Target, the phosphatase domain of Dictyostelium discoideum PTEN: RRYQKNGYDLDLAYITDNIVAMGFPSEKVEGVFRNPMKDVQRFLDQYHKDHFKVYNLCSERVYDHSKFYGRVGYYPFDDHNAPQFEMIDAFCRDVDAWMKEDSKNIAVIHCKAGKGRTGLMICCWLMYCGMWKNTEDSLRFYAALRTYNQKGVTIPSQIRYVGYFGRSIRES

Starting binder, a 116-residue nanobody: QLQLVESGGGLVQAGGSMRLSCAASGTSDIIVMGWHRQAPGKQRELVAKIGRVFTIYDDSVKGRFTISRDNTKNTVYLQMNSLKVEDTAVYYCAARLRRDLGKEYWGQGTQVTVSS

Computed backbone of the complex, before any changes:
Amino acid sequence: RRYQKNGYDLDLAYITDNIVAMGFPSEKVEGVFRNPMKDVQRFLDQYHKDHFKVYNLCSERVYDHSKFYGRVGYYPFDDHNAPQFEMIDAFCRDVDAWMKEDSKNIAVIHCKAGKGRTGLMICCWLMYCGMWKNTEDSLRFYAALRTYNQKGVTIPSQIRYVGYFGRSIRES
Amino acid sequence: QLQLVESGGGLVQAGGSMRLSCAASGTSDIIVMGWHRQAPGKQRELVAKIGRVFTIYDDSVKGRFTISRDNTKNTVYLQMNSLKVEDTAVYYCAARLRRDLGKEYWGQGTQVTVSS
């Protein structure tokens, strides 16, 4: 799904009112997984000025964090893989702390394509914050809001790790 | 031990309004609170739930019902407007704790009856 309104055409979707998934914000036009950095900055400054934090999950690409006023969380892991389990927990605690600072705050999460790795982390967050109890519901919800073909998180190891995280927070 | 006590149910005419309350006691580590309902001969279904960063409504009540939470009293409310006969059910308060997100705690339920 894309955001196509008010002069914007971005590989970007609201998963919830305060969780945004997007493709990598690039200053260069590369492949199929790009959002112009200037357009992303304009979008976030127009609709969420001073109330967004960006989470970069890419191990393979970075940008100057000043592009988003230093409000960038960096939780990298390789494409087609699952992260270290402790990284998922750290990500969720980071988002939770950011959300606690102000009710207007949003988290903007991306990897390269903004689907698989981004979906893993978002699905884990949705269980962590209590919106969804079950892993299947979290995965289905993400796929419905991010995609037209219901293929959100598809890599088996990524799906397994969403399940592992869900079980770990339910079995305390 | 977490305890949930519902109040505010009763009889109301179709088109009317009613407010349910659920007071929680025994802990302050509640992450999610919500309301479910069970109509005669039907399964219990979600009505609305609220966490610190989200609210969710069943499609059948969107625009008519509002869930809210008072953290100082550990209480959740359900404001029900434009009530329909189909809203007739026992309404149950539910909660989940940060330390035990796999377990859901339930109140005893309160009857809401909407007459035509």
């Amino acid at each position: 799904r894309r955001y196509q309104k008010n002069g914007y055409d971005l590989d970007l979707a609201y998963i919830t009112d305060n969780i945004v998934a997007m493709g990598f914000p690039s200053e260069k036009v590369e492949g199929v997984f790009r959002n112009p950095m200037k357009d992303v900055q304009r979008f976030l400054d127009q609709y969420h000025k001073d109330h967004f934090k960006v989470y970069n999950l890419c191990s393979e690409r970075v940008y100057d964090h000043s592009k988003f006023y230093g409000r960038v969380g960096y939780y990298p892991f390789d494409d087609h893989n699952a992260p270290q389990f402790e990284m998922i927990d750290a990500f969720c605690r980071d988002v939770d702390a950011w959300m606690k600072e102000d009710s207007k705050n949003i988290a903007v999460i991306h990897c390269k394509a903004g689907k698989g790795r981004t979906g893993l982390m978002i699905c884990c967050w949705l269980m962590y914050c209590g919106m969804w109890k079950n892993t299947e519901d979290s995965l289905r919800f993400y796929a419905a809001l991010r995609t037209y073909n219901q293929k959100g998180v598809t890599i088996p190891s990524q799906i397994r790790y969403v399940g592992y995280f869900g079980r770990s927070i339910r079995e305390s | 031990q977490l305890q949930l006590v519902e109040s505010g149910g009763g009889l109301v005419q179709a088109g009317g309004s009613m407010r349910l309350s659920c007071a929680a006691s025994g802990t302050s580590d509640i992450i999610v609170m919500g309301w479910h309902r069970q109509a005669p001969g039907k399964q219990r279904e979600l009505v609305a739930k609220i966490g610190r960063v989200f609210t969710i409504y069943d499609d059948s009540v969107k625009g008519r019902f509002t869930i809210s939470r008072d953290n100082t009293k550990n209480t959740v409310y359900l404001q029900m407007n434009s009530l329909k006969v189909e809203d007739t059910a026992v309404y149950y308060c539910a909660a989940r704790l940060r330390r035990d997100l796999g377990k859901e705690y339930w109140g005893q339920g309160t009857q809401v009856t909407v007459s035509s």

The site is a patch of PTEN helices and loops centred on the stretch from Y128 to K133, with N18, D96, M99 and K100 near the nanobody's CDR2, and I169, R170 and S172 near its CDR3. Numbering runs sequentially along each chain and follows no antibody scheme. Every structure here is modelled, and every effect on binding is a computational judgement of that model's interface, with nothing measured.

In the starting model, binder residues K49, R96 and R98 hydrogen bond to the backbone of the central stretch, while V32, V53, F54 and I56 lie against it. Binder R52 pairs with target D96, and binder R99, L101 and G102 meet the end of the target chain. Each candidate is made from the baseline, meaning the best design so far, and compared with it.

The first candidate changes G to W at position 102, in CDR3. Of the two, baseline and variant, the better predicted binder is the baseline, by a wide margin. The backbone of binder G102 hydrogen bonds to target K133 and to the backbone of target R170. With tryptophan there, the nanobody has no reliable placement on PTEN. Glycine lets backbones approach closely and adopts angles that other residues resist, so a bulky side chain probably spoils that fit.

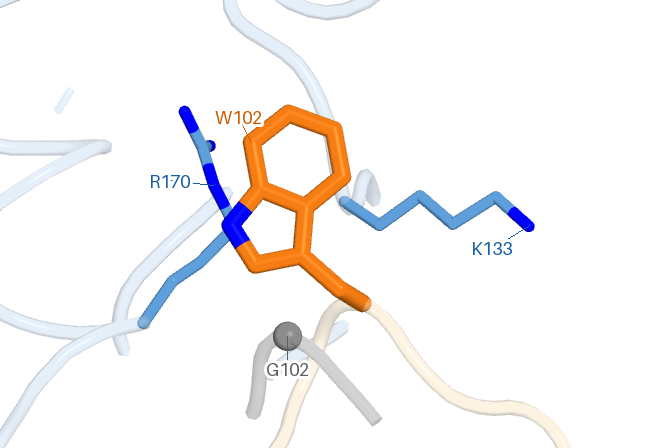
G to W at binder position 102, with the old residue in gray, the new one in orange, and target K133 and R170 in blue. The close-ups each come from a single predicted structure, whose polar contacts are dashed; the text goes by what most predictions agree on, which may be fewer bonds.

The next candidate changes K to F at position 49, in CDR2. Swapping in phenylalanine is expected to leave the nanobody a far weaker binder. Binder K49 donates a hydrogen bond to the backbone of target M131, which an aromatic ring without a donor cannot replace. The modelled complex becomes too uncertain to show what F49 touches, so either the missing bond or the ring's width could be responsible.

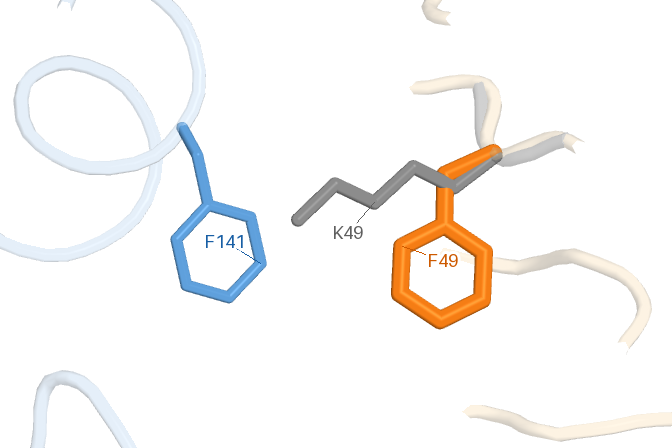
K to F at position 49, with the old binder laid onto the new pose and target F141 drawn.

In CDR3, the mutation R to V at position 98 is predicted to be strongly detrimental to binding. Binder R98 lies against target Y128 and hydrogen bonds to its backbone, whereas the valine variant settles into no dependable pose. Arginine offers a long stem for packing and a polar tip, and short, branched valine likely supplies neither.

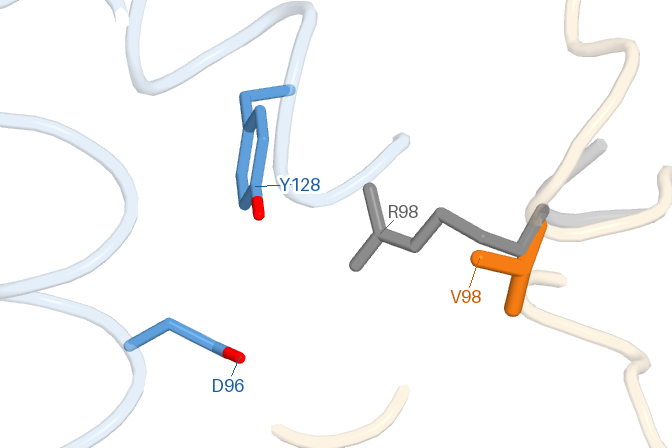
R to V at position 98, shown with target D96 and Y128.

After R to H at position 96, also in CDR3, the modelled binder holds on about as tightly as the baseline does. Binder R96 touches target G130 and bonds to its backbone, while H96 has no consistent partner. Elsewhere the interface rearranges. Binder R98 gives up its bond to target Y128 for a salt bridge with D96, which brings it near the like charge of K100, and binder R99 pairs with target D89. Binder R52 loses its bridge to D96, and binder I56 leaves M131. The gains and losses may cancel, and the mutation is not kept.

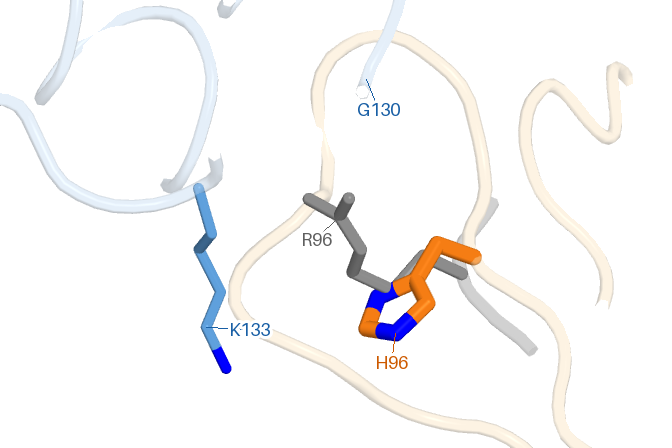
R to H at position 96, shown with target G130 and K133.

The next mutation is F to I at position 54, in CDR2. Between this variant and the baseline, the prediction favors the baseline by far. The ring of binder F54 covers target C129, G130 and M131, and with isoleucine no trustworthy arrangement of the complex emerges. Both side chains are hydrophobic, which suggests that the broad, flat shape matters. A surface built around a glycine leaves backbone exposed for a ring to lie on.

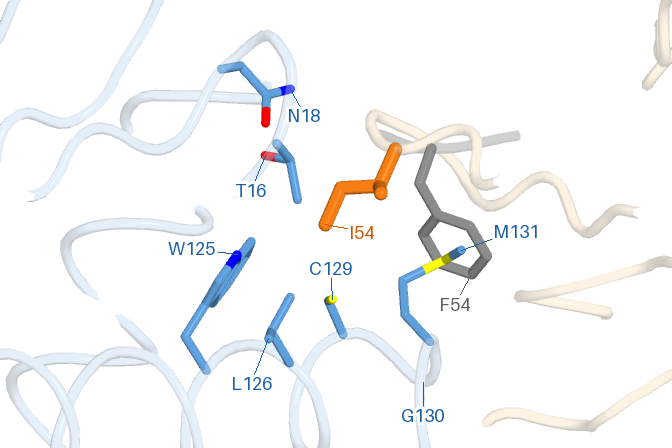
F to I at position 54, with target residues including N18, W125, C129, G130 and M131.

Swapping R to S at position 99, in CDR3, is expected to leave the nanobody a slightly stronger binder. Binder R99 makes a backbone hydrogen bond to target S172, whereas S99 only grazes that residue. The contacts do not explain the gain, although removing a flexible, charged side chain from an arginine-rich loop might help. The S99 design becomes the baseline.

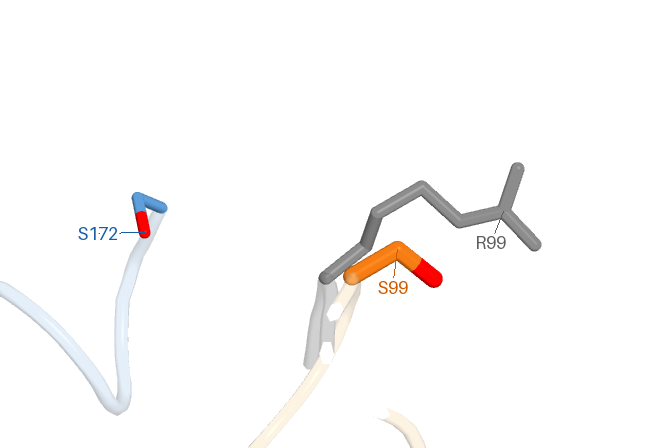
R to S at position 99, shown with target S172.

Applied to this baseline, S to T at position 99 is predicted to be neutral for binding. Threonine, like serine, just brushes target S172, so its extra methyl group seems to find little to do. Further away, binder R52 loses its salt bridge with target D96 and sits near the positive charge of target K100, at no evident cost. S99 stays.

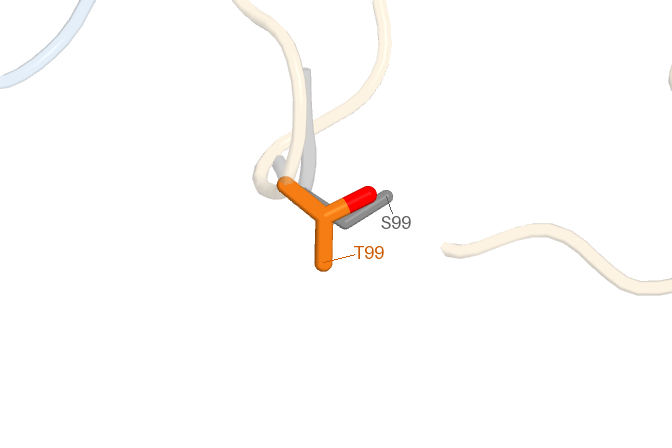
S to T at position 99, with no target residue close enough to be drawn.

After K to Y at position 49, the binder is predicted to hold on much more loosely than the baseline does. The lysine's bond to the target M131 backbone gives way to a complex with no well-defined pose. Tyrosine can donate a hydrogen bond, yet it fares as poorly as phenylalanine. A donor alone therefore seems insufficient, and the position may need lysine's charge or its slim, flexible reach.

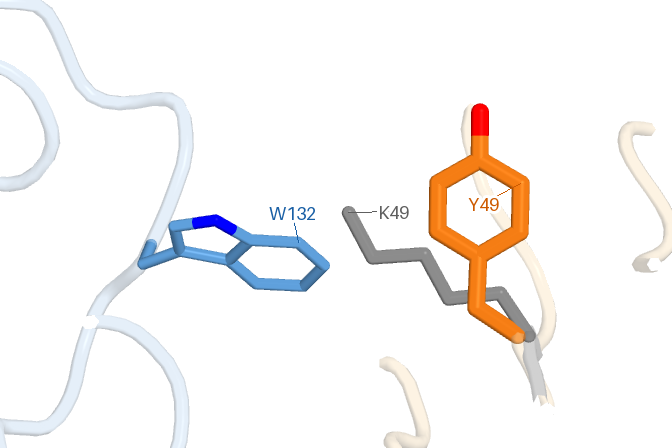
K to Y at position 49, with the old binder superposed on the new pose and target W132 drawn.

Another candidate changes R to L at position 98. Of the two designs, the baseline is computed to be much the better binder. In place of arginine's packing and backbone bond at target Y128, the leucine variant offers no contacts that can be assigned with confidence. Leucine reaches further than valine and still fails, so a hydrophobic side chain alone does not appear to satisfy this position.

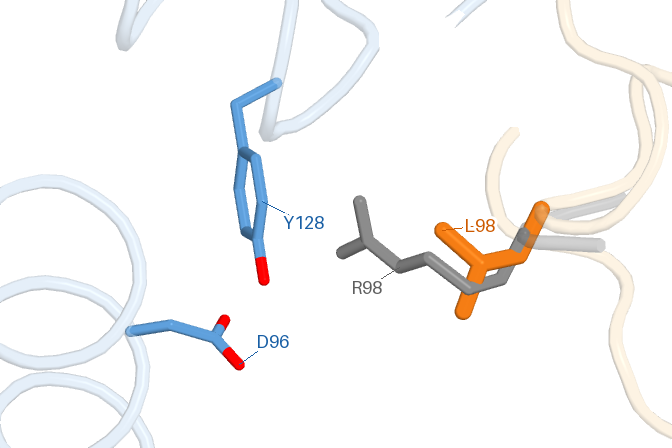
R to L at position 98, shown with target D96 and Y128.

Changing G to R at position 102 is expected to leave a far weaker binder. Binder R102 rests against target R170, but the backbone hydrogen bonds that glycine makes with K133 and R170 are gone. Binder I31 gains packing on target C129 and G130, and binder R52 moves near the like charge of target K100. Taken with the tryptophan result, this suggests that a large side chain keeps the CDR3 backbone from its partners.

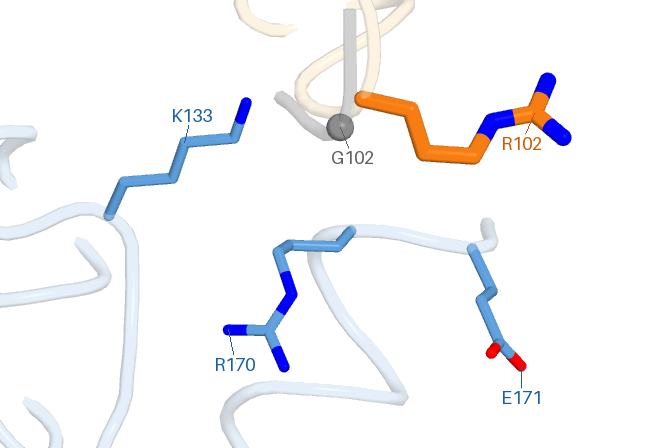
G to R at position 102, shown with target K133, R170 and E171.

The next candidate combines I to E at position 31, in CDR1, with F to V at position 54. Together they are predicted to be severely detrimental to binding. In the baseline, binder I31 skims target Y128, C129 and G130, and binder F54 covers C129 through M131. The variant cannot be placed reliably. Losing the ring is a plausible cause, given the isoleucine result at 54, but its effect cannot be separated from that of the new charge at 31.

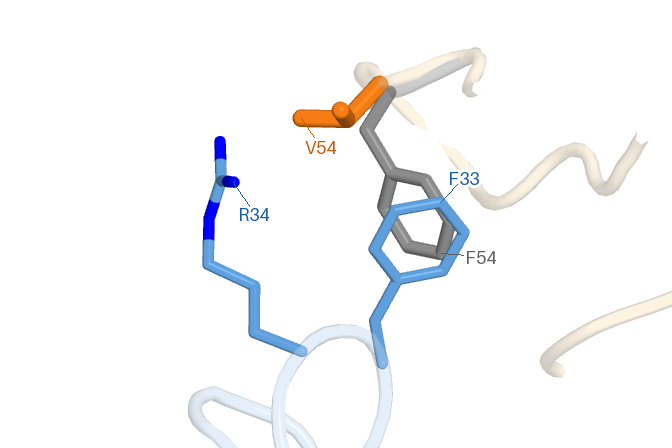
F to V at position 54, with the old binder laid onto the new pose and target F33 and R34 drawn.

After F to V at position 54 together with R to Y at position 98, the modelled binder holds on far more loosely than the baseline does. The pair removes both the ring over target C129 through M131 and the arginine at target Y128, and no convincing pose remains. Each position has already proved sensitive alone, so this candidate cannot tell whether tyrosine would be tolerated at 98.

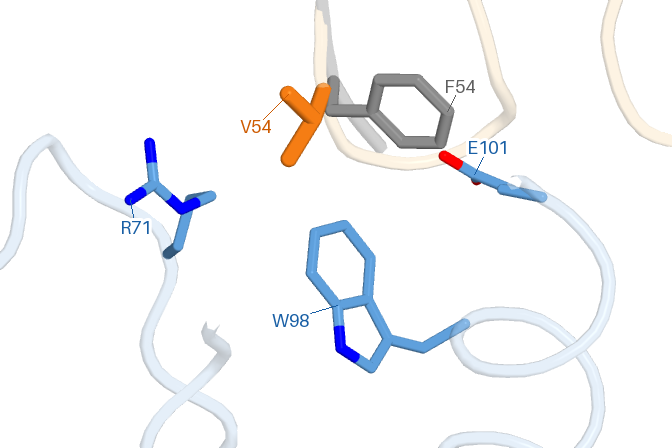
F to V at position 54, with the old binder superposed on the new pose and target R71, W98 and E101 drawn.

With I to M at position 31, neither variant nor baseline comes out as the better predicted binder. Methionine turns isoleucine's glancing approach to target Y128, C129 and G130 into packing on C129, while binder R52 again sits near target K100. The added packing may be too small to matter, or may be offset by that repulsion. I31 stays.

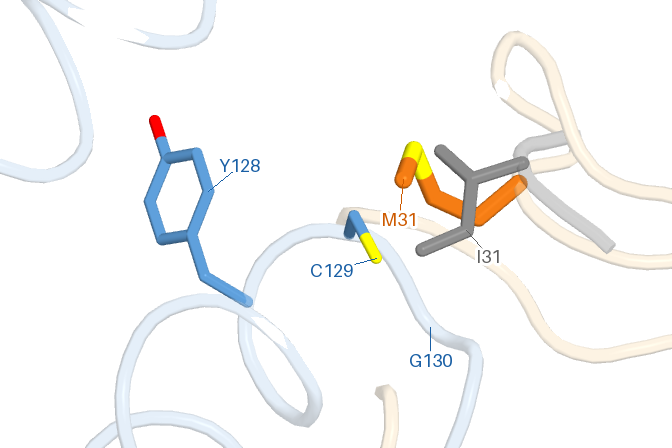
I to M at position 31, shown with target Y128, C129 and G130.

Swapping R to D at position 52, in CDR2, is expected to make the nanobody a slightly stronger binder. Binder R52 forms a salt bridge with target D96 but also lies against target K100, which shares its charge. D52 keeps the contact with K100 and makes it a salt bridge. Next door, binder V53 shifts its packing from target C129 to W125. Because the target presents both charges here, the reversal trades one partner for another, which may be why the gain is small. D52 joins S99 in the baseline.

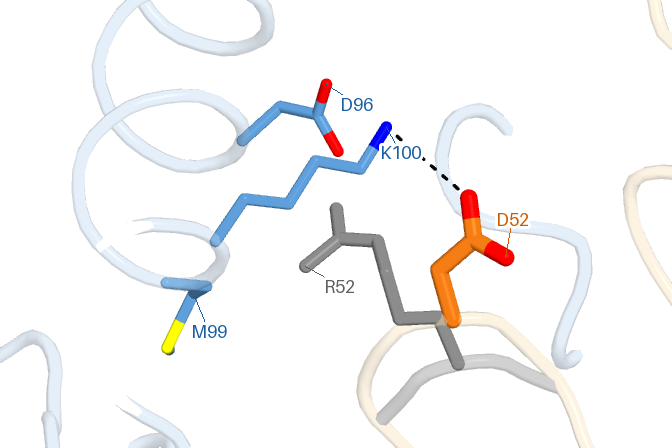
R to D at position 52, shown with target D96, M99 and K100.

Applied together, I to F at position 31 and R to H at position 96 are predicted to be detrimental to binding. Binder I31 touches target C129 in this baseline, and F31 extends that contact to G130. H96 stays against target K133, as R96 now does, but hydrogen bonds to that residue instead of the G130 backbone. Elsewhere, binder V53 meets target K100, binder I56 meets target F141, and binder E104 forms a salt bridge with K133. However, binder D52 loses its packing and bridge with K100, and binder R98 loses its bond to the Y128 backbone. The lost polar contacts seem to outweigh the additions. H96 alone is neutral on the starting design, but the background differs, so neither mutation can be singled out. Both are dropped.

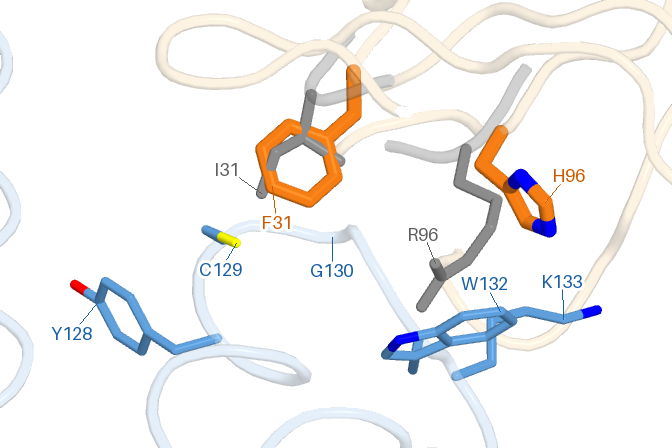
I to F at position 31 and R to H at position 96, shown with target Y128, C129, G130, W132 and K133.

After V to F at position 53 and F to W at position 54, both in CDR2, the binder is predicted to hold on more tightly than the baseline does. Binder F53 retains valine's backbone bond to target N18 and its packing on M99 and W125, and also reaches D96 and K100. Binder W54 still covers target G130 and M131, and now hydrogen bonds to the C129 backbone, as an indole NH can and phenylalanine's ring cannot. Binder D52 loses its packing and salt bridge with K100 and ends up near the like charge of target D96. Broader packing and the new bond plausibly outweigh that cost, though neither mutation is tested alone. Both are kept.

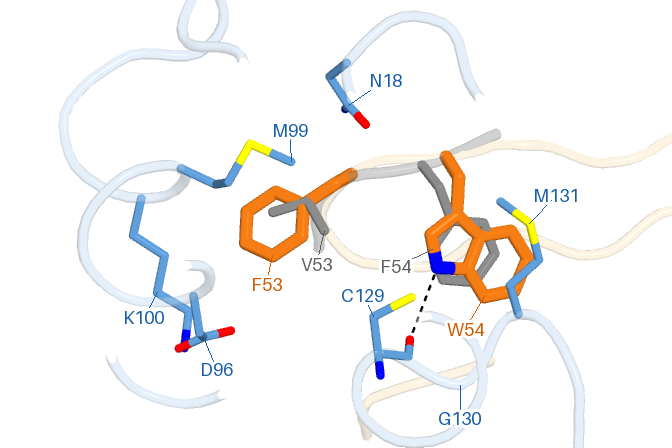
V to F at position 53 and F to W at position 54, shown with target N18, D96, M99, K100 and C129 through M131.

The best design overall carries R to D at position 52, V to F at position 53, F to W at position 54 and R to S at position 99. Its interface is modelled with confidence, and it is predicted to bind far better than the starting nanobody.

Final binder: QLQLVESGGGLVQAGGSMRLSCAASGTSDIIVMGWHRQAPGKQRELVAKIGDFWTIYDDSVKGRFTISRDNTKNTVYLQMNSLKVEDTAVYYCAARLRSDLGKEYWGQGTQVTVSS

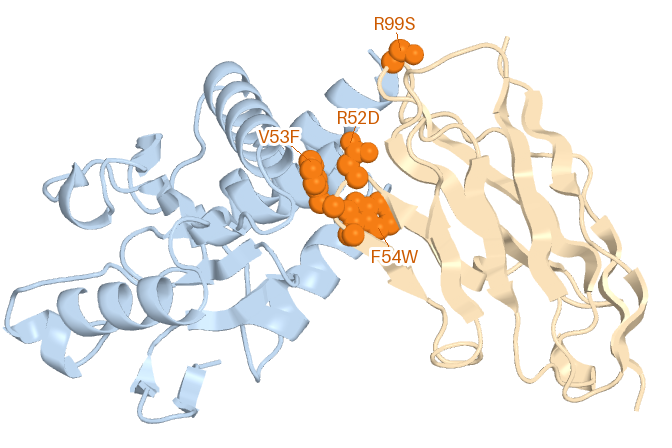
The whole final complex, with the target in pale blue, the binder in pale orange, and side chains that differ from the start as orange spheres.

The predictions favor a binder that covers the target's Y128 to M131 stretch and hydrogen bonds to its backbone. On the binder, that means lysine at 49 for M131, arginine at 98 for Y128, and an aromatic ring at 54. The best combination seen is tryptophan at 54 with phenylalanine at 53, the latter against target M99 and W125. Glycine is favored at 102, where the binder's own backbone meets target K133 and R170. Binder R96 bonds to target G130 but appears more replaceable, while binder V32, I56 and L101 supply packing that no mutation tests.

At the edges, the predictions slightly favor a small polar residue at 99 and aspartate at 52, although the aspartate's salt bridge does not survive in the final model. Extra packing from position 31 shows no benefit. The changes to avoid are aromatic rings at 49, aliphatic side chains at 54 or 98, and bulk at 102.